Q: The target is phosphoglycerate mutase from Alteromonadaceae: MSIYLIRHGQTNGNRDRILQTPDTPLSNLGHQQAKQLAQAFQDISVENIICSDYIRTQQTAAPLHAIQQSSFSLQPLLRERSFGDLRGKAYADIDADIFDESYAPPNGETQHQFIERVNLVWKFVLETYKNMQGSLVVMTHGLVLRELIKQHLIVDDAMSPLSDFQNTCITQVNGTDKKTILRFCDARHLNKESTAGGAV

The starting nanobody, numbered sequentially along its chain, is: QLQLVESGGGLVQAGGSLRLSCTASGSAIFMGWFRQGPGKEREFVASILVSGGDTYYADSVKGRFTISRDNAKNTLYLQMNSLKSEDTAVYYCAANEGVGRPNEYDHWGKGTRVTVSS

In silico complex, binder last:
Amino acid sequence: MSIYLIRHGQTNGNRDRILQTPDTPLSNLGHQQAKQLAQAFQDISVENIICSDYIRTQQTAAPLHAIQQSSFSLQPLLRERSFGDLRGKAYADIDADIFDESYAPPNGETQHQFIERVNLVWKFVLETYKNMQGSLVVMTHGLVLRELIKQHLIVDDAMSPLSDFQNTCITQVNGTDKKTILRFCDARHLNKESTAGGAV
Amino acid sequence: QLQLVESGGGLVQAGGSLRLSCTASGSAIFMGWFRQGPGKEREFVASILVSGGDTYYADSVKGRFTISRDNAKNTLYLQMNSLKSEDTAVYYCAANEGVGRPNEYDHWGKGTRVTVSS
Repeated sequence: MSIYLIRHGQTNGNRDRILQTPDTPLSNLGHQQAKQLAQAFQDISVENIICSDYIRTQQTAAPLHAIQQSSFSLQPLLRERSFGDLRGKAYADIDADIFDESYAPPNGETQHQFIERVNLVWKFVLETYKNMQGSLVVMTHGLVLRELIKQHLIVDDAMSPLSDFQNTCITQVNGTDKKTILRFCDARHLNKESTAGGAV
Repeated sequence: QLQLVESGGGLVQAGGSLRLSCTASGSAIFMGWFRQGPGKEREFVASILVSGGDTYYADSVKGRFTISRDNAKNTLYLQMNSLKSEDTAVYYCAANEGVGRPNEYDHWGKGTRVTVSS
């Protein structure tokens, strides 16, 4: 049994490099990626899915949930870092380095606030997992994954330059120690036409 | 506590159509239809993601059945066309509330019987 950390499928915001809003849905490609993700689990039994409450993460998890008939719950602590007033703007139109650790987005989360929220949700994930008999899927966002991996998982030198999380990529965490990465940012379920990554 | 009440079952000839309804007393993340044929285990038929409206179907019913929802009436529908004898089953409405506890489909109706005669 394992904990599977998954980034949502492509949205038009990812494709067009626009900071997304809570209501940004999957693109057509994102829906195809979600179906391919579900197929990648056809030989893996999933007991429970914990999903960010944003539409794009719910849409990504839905094909998997339909095939697995797993337990499913929404967890707002899995939301992407809030960039507040910047949401909906193209990256090219933002006159700041929004990924700098000292940057404080207006009406959004500072890096420190975001890290604290990620640490809180990881504690919740571990508490949920300890009472399970099977595998857990955590459906979330790119920056959440980056921070979870950085703060809580064992990362070797071969992993550190590979922090570009493709849409629907799968990070498999060893269910016994809950620290060892068995698969890192695996997107082999996608084909050439459905491969995508990049923007938050 | 979420309540689910099915209606619309009955006897129908093969090739015919039937529409099932399920009225829900509250909110859900997913709503769906399952069925149990004679001597078989309960199986998935179709589901809908409430917030996005996305629909999912078992392979055996794709192209013949359509799940839909009326948000104002909090009512789930299953339109069943081109019915076959294999579709004979008790059909159950199910829902997953999700928020506040980790749940599979944890709310179930009592079921409505569909009999497809040849």

A: All structures and outcomes here are computed predictions, not laboratory measurements.

Q: What does V99T+E104S do to the binder?

A: V99 has no consistent contact with the target, and E104 only grazes the target's S71. The pair is predicted to stabilize the complex greatly, and this design becomes the baseline. T99 brushes target F72 and S73, while S104 settles against target Q69 and S70. A small serine probably fits this loop better than glutamate, though this design alone cannot separate the swaps.

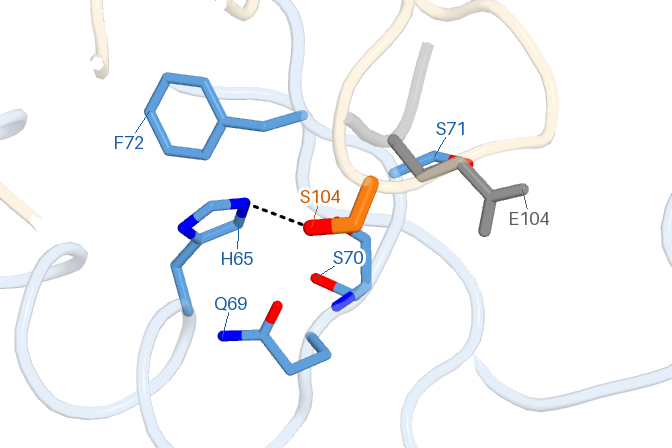
The binder's E104S swap is shown with the old side chain in gray, the new one in orange, and target H65, Q69, S70, S71 and F72 in blue. In every panel, a dashed line is a polar contact in that particular model; some don't hold up in repeat predictions, and the text doesn't count them.

Q: What about S51A+S104E?

A: Binder S51 hydrogen-bonds to target Q58, and S104 rests against target Q69 and S70. This design is expected to be a far weaker binder. It has no reliable modelled pose, so contacts cannot show which swap is responsible.

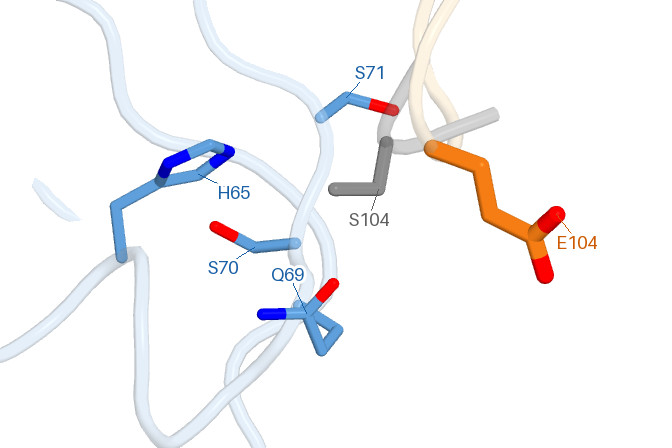
S104E is shown near target H65, Q69, S70 and S71.

Q: And S104Q alone?

A: Replacing the serine beside target Q69 and S70 is predicted to destabilize the complex severely, leaving the binder's placement uncertain. Glutamine is uncharged, so its extra length is a plausible cause.

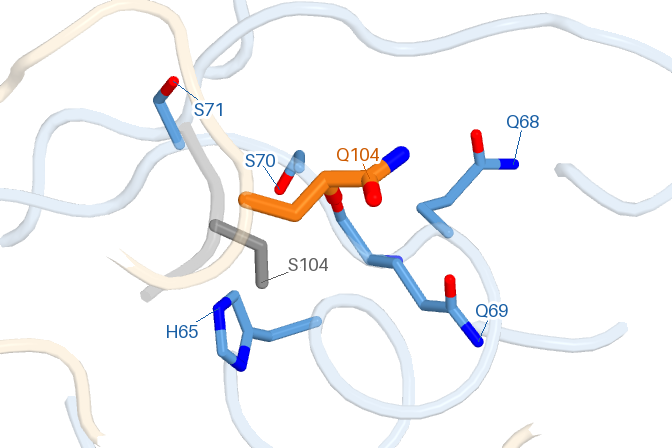
S104Q appears with target H65, Q68, Q69, S70 and S71.

Q: How does L49M+Y56I fare?

A: Both binder residues lie on a target helix, L49 against Q58 and Q59, and Y56 across A62, P63 and A66. A much weaker binder is expected, and no trustworthy pose emerges. Isoleucine may cover the helix less well than a flat ring, but the flexible methionine could also contribute.

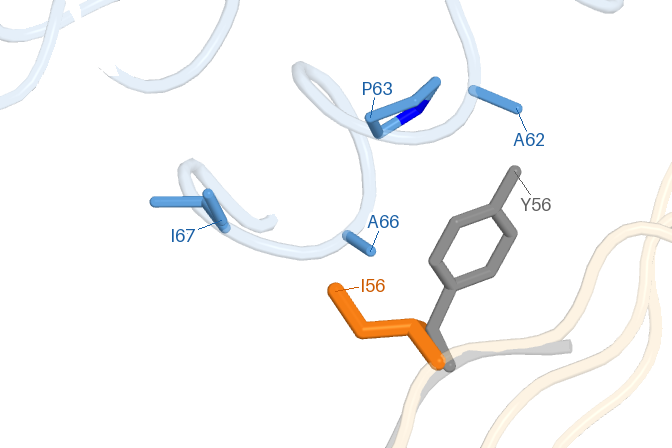
Y56I is laid onto the baseline pose beside target A62, P63, A66 and I67.

Q: What happens with G98E+P102I?

A: Binder G98 shares a backbone-to-backbone hydrogen bond with target L74, and P102 lightly touches target S71. The swaps are predicted to destabilize the complex sharply, and the new contacts are too uncertain to describe. Glycine allows unusual backbone angles and proline restricts them, so replacing both may reshape the binder's loop.

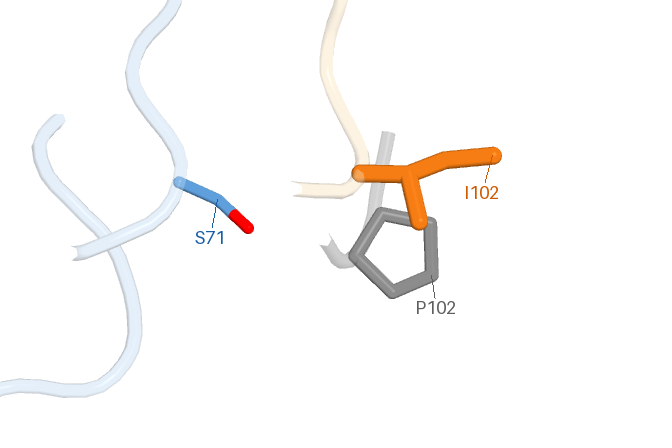
P102I is shown with target S71.

Q: And T99Y+P102A?

A: Binder T99 skims target F72 and S73, as P102 does target S71. This design is expected to be a far weaker binder. Y99 finds no lasting contact, although the backbone of A102 hydrogen-bonds to target S71 and binder N96 bonds to the backbone of target F72. These gains do not explain the result; perhaps the loop accommodates the bulky tyrosine poorly.

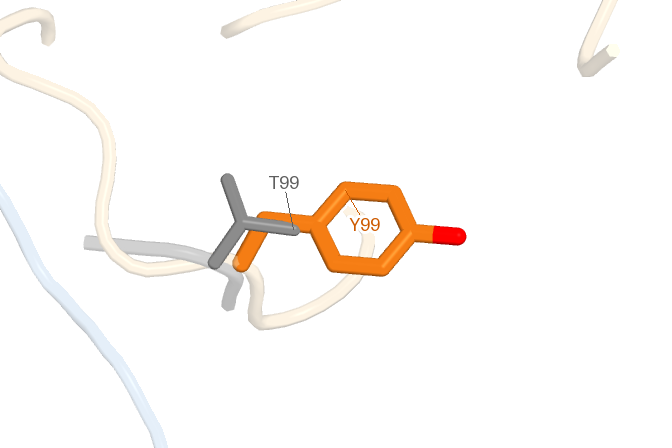
T99Y is shown with no target residue close enough to draw.

Q: What comes of Y56M+G100Y?

A: Binder Y56 covers target A62, P63 and A66, while G100 just reaches target F72 and S73. The prediction is a strongly destabilized complex with no dependable pose. Losing the ring at 56, crowding the loop at 100, or both could be responsible.

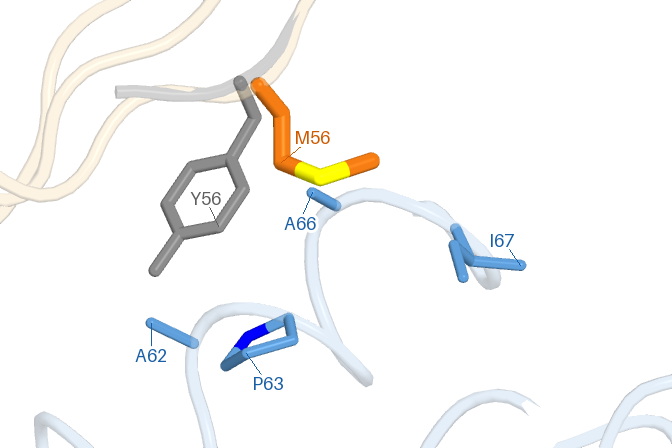
Y56M is overlaid on the baseline pose near target A62, P63, A66 and I67.

Q: What does S104E do by itself?

A: It restores the starting glutamate where serine meets target Q69 and S70. A far weaker binder is expected. E104 still leans on target Q69, but binder S51 and G98 lose their hydrogen bonds to target Q58 and L74, and binder Y105 leaves target H65. The longer side chain seems to unsettle the wider interface, suggesting that serine accounts for much of the first design's gain.

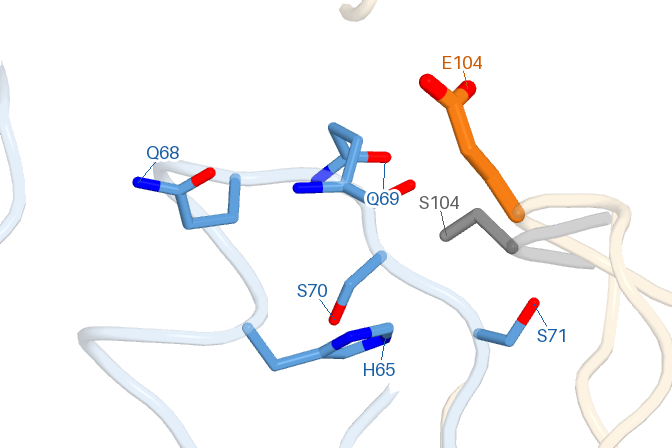
S104E appears beside target H65, Q68, Q69, S70 and S71.

Q: How about Y56H?

A: The tyrosine lies over target A62, P63 and A66. Histidine there is predicted to destabilize the complex. It touches the same residues, and binder D54 gains a hydrogen bond to target H31, so the contacts alone do not account for the decline. A smaller, more polar ring probably suits this nonpolar patch less well.

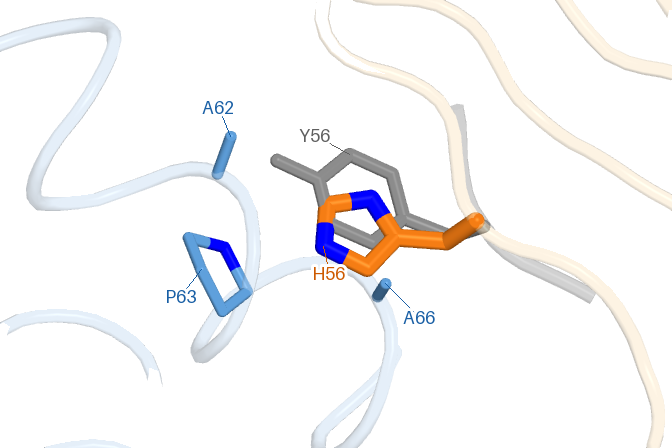
Y56H is shown against target A62, P63 and A66.

Q: What does S51A do by itself?

A: It removes the hydroxyl group from a serine that hydrogen-bonds to target Q58. The design is expected to be a stronger binder and becomes the baseline, now carrying S51A+V99T+E104S. A51 only grazes target Q58. The lost bond may have been worth little, since a hydroxyl must give up bonds to water to form one at an interface.

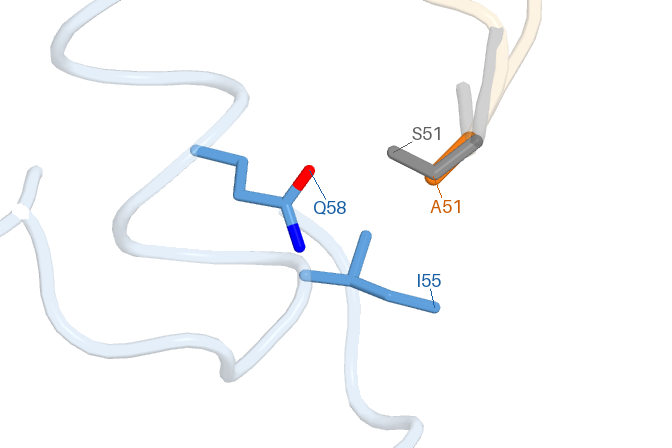
S51A appears with target I55 and Q58.

Q: What follows from Y56V+G100T?

A: In this baseline, binder Y56 still covers target A62, P63 and A66, and the backbone of G100 hydrogen-bonds to that of target F72. The pair is predicted to destabilize the complex greatly. V56 keeps only target A66, and T100 merely brushes target S73. Binder S104 loses a hydrogen bond it has to target Q69, though binder D54 gains one to target H31. Less helix coverage and the broken backbone pairing may both matter.

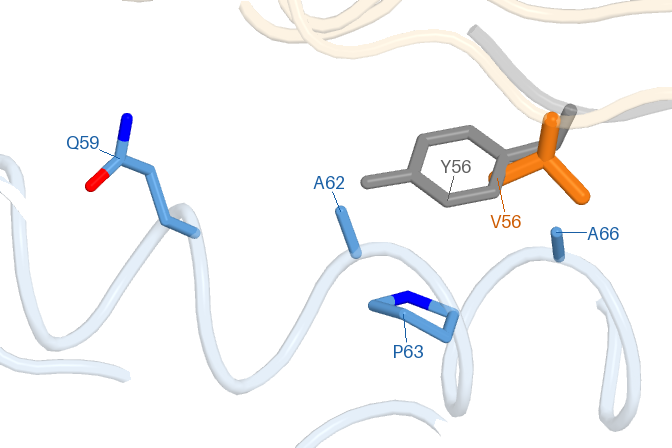
Y56V is shown near target Q59, A62, P63 and A66.

Q: And G98M+S104T?

A: Binder G98 pairs with the backbone of target L74, and S104 both touches and hydrogen-bonds to target Q69. The expected result is a much weaker binder. M98 hardly reaches target L74, and T104 shifts onto target S71. Binder P102 now meets target N48 and S73, and binder N103 takes over from G100 in pairing with target F72. Binder F34 leaves target Q69, and binder R101 loses its bond to target S71. Added bulk at either position may force the loop into a less favorable alignment.

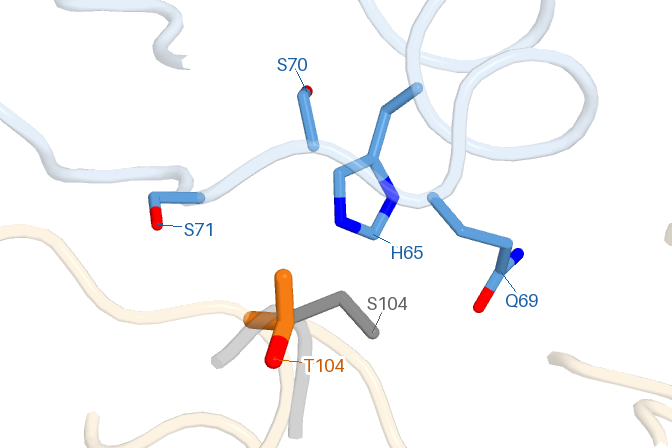
S104T appears with target H65, Q69, S70 and S71.

Q: How does Y56F+P102R fare?

A: Binder Y56 sits on target A62, P63 and A66, and the backbone of P102 now hydrogen-bonds to target S71. These swaps are predicted to stabilize the complex, and both join the baseline. F56 covers the same patch, while R102 lightly touches target S71, N131 and Q133. Binder S104 trades its hydrogen bond to target Q69 for bonds to target H65 and the backbone of S70. Binder F34 loses target Q69, and binder G100 loses its backbone bond to target F72. Phenylalanine plausibly suits the nonpolar patch, but the gain cannot be assigned to either swap.

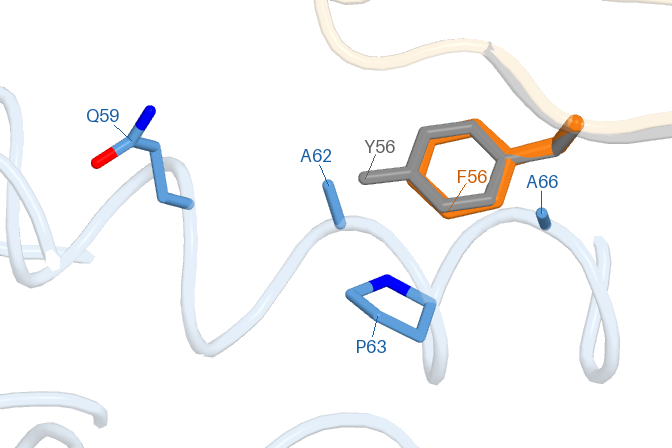
Y56F is shown beside target Q59, A62, P63 and A66.

Q: What about I29F?

A: Binder I29 nestles against F72 and L74 on a target strand. With phenylalanine, a far weaker binder is expected, and no convincing pose appears. Both side chains are hydrophobic, so the ring's size or shape is the likely problem.

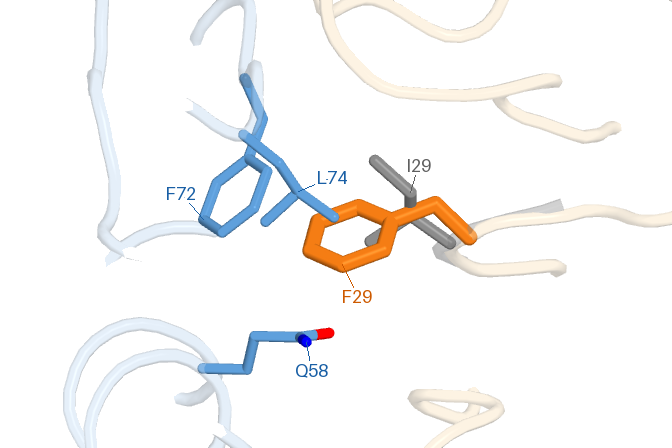
I29F is laid onto the baseline pose with target Q58, F72 and L74.

Q: What happens with R102P+S104E?

A: Binder R102 skims target S71, N131 and Q133, while S104 touches target Q69 and hydrogen-bonds to target H65 and S70. Restoring both starting residues is predicted to destabilize the complex severely. P102 grazes target E47 and S71, E104 keeps only target Q69, and binder D54 loses a hydrogen bond to target Q59. Glutamate is the likelier cause, since proline is tolerated in earlier baselines.

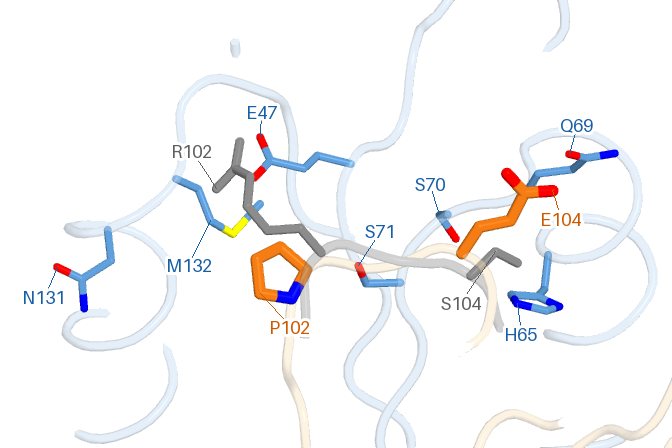
S104E and R102P appear with target E47, H65, Q69, S70, S71, N131 and M132.

Q: And F56Y+S104E?

A: Binder F56 covers target A62, P63 and A66, and S104 engages target H65, Q69 and S70. This design is expected to be a much weaker binder, with no reliable placement on the target. Tyrosine serves in earlier baselines, so suspicion again falls mainly on glutamate.

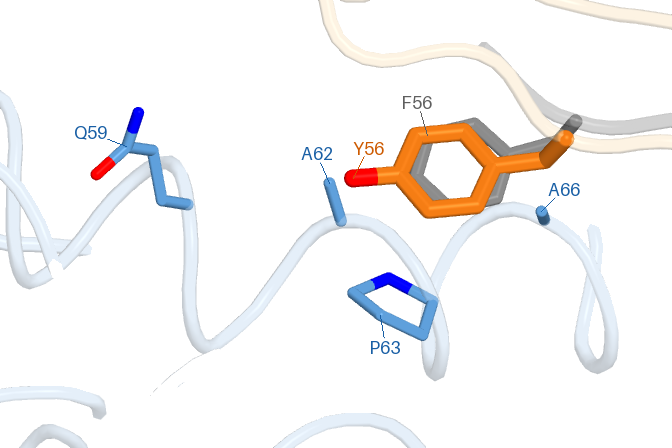
F56Y is shown near target Q59, A62, P63 and A66.

Q: What does G100R+S104E do?

A: Binder G100 brushes target S71, F72 and S73, while S104 bonds to target H65 and S70 and rests on target Q69. A greatly destabilized complex is predicted. R100 makes no persistent contact and E104 only grazes target S71, although binder F34 regains target Q69. Two long, charged side chains may push the loop away from the target.

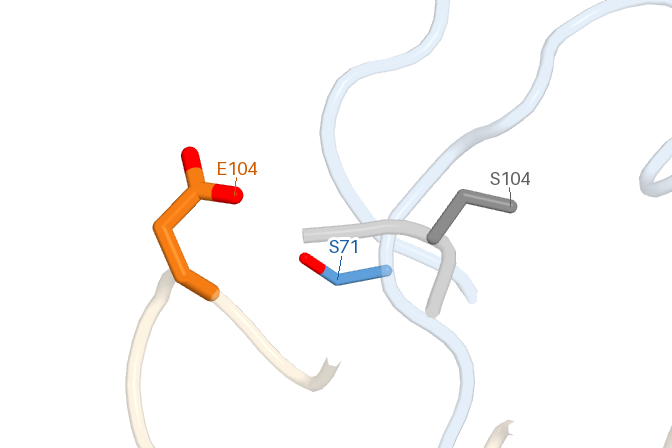
S104E appears with target S71, with the old binder laid onto the new pose.

Q: How about S104D?

A: It replaces the same serine, with its contacts to target H65, Q69 and S70. The swap is predicted to destabilize the complex greatly. D104 touches all of them and still hydrogen-bonds to target H65, but the bond to the backbone of target S70 is gone. Aspartate is larger, charged and normally unable to donate a side-chain hydrogen bond, any of which could explain the loss.

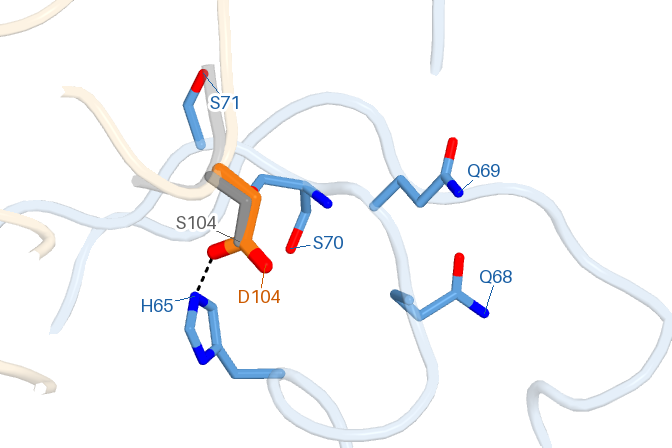
S104D is shown beside target H65, Q68, Q69, S70 and S71.

Q: Which design comes out best overall?

A: The one carrying S51A+Y56F+V99T+P102R+E104S. It is expected to be a far stronger binder than the starting nanobody, and its interface is predicted with confidence. Its sequence is: QLQLVESGGGLVQAGGSLRLSCTASGSAIFMGWFRQGPGKEREFVASILVAGGDTFYADSVKGRFTISRDNAKNTLYLQMNSLKSEDTAVYYCAANEGTGRRNSYDHWGKGTRVTVSS

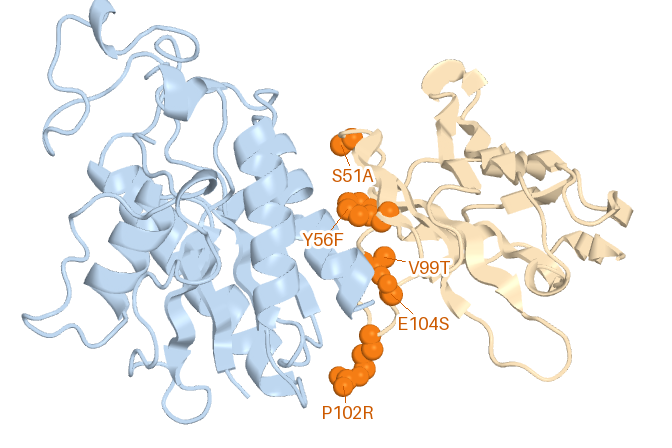
The whole final complex has the target in pale blue and the binder in pale orange, with side chains that differ from the start as orange spheres.

Q: What does this target want from a binder?

A: The predictions favor well-fitted hydrophobic side chains across the target's helix and strand. Binder I29 meets target F72 and L74, binder F30 meets target A62, H65 and F72, and binder L49 meets target Q58, Q59 and A62. At binder position 56, they favor a six-membered aromatic ring over target A62, P63 and A66, with phenylalanine in the best design.

The clearest preference is for a small, neutral serine at binder position 104, touching target Q69 and hydrogen-bonding to target H65 and the backbone of S70. In support, binder Y105 rests on target H65, binder D54 bonds to target H31 and Q59, and the backbone of binder R101 bonds to target S71. Alanine is preferred to serine at binder position 51, despite the lost hydrogen bond.

In the binder, the predictions argue against glutamate, glutamine or aspartate at 104, phenylalanine at 29 and histidine at 56. They also suggest avoiding nonaromatic residues at 56 and keeping the glycines at 98 and 100, though that evidence comes only from paired swaps.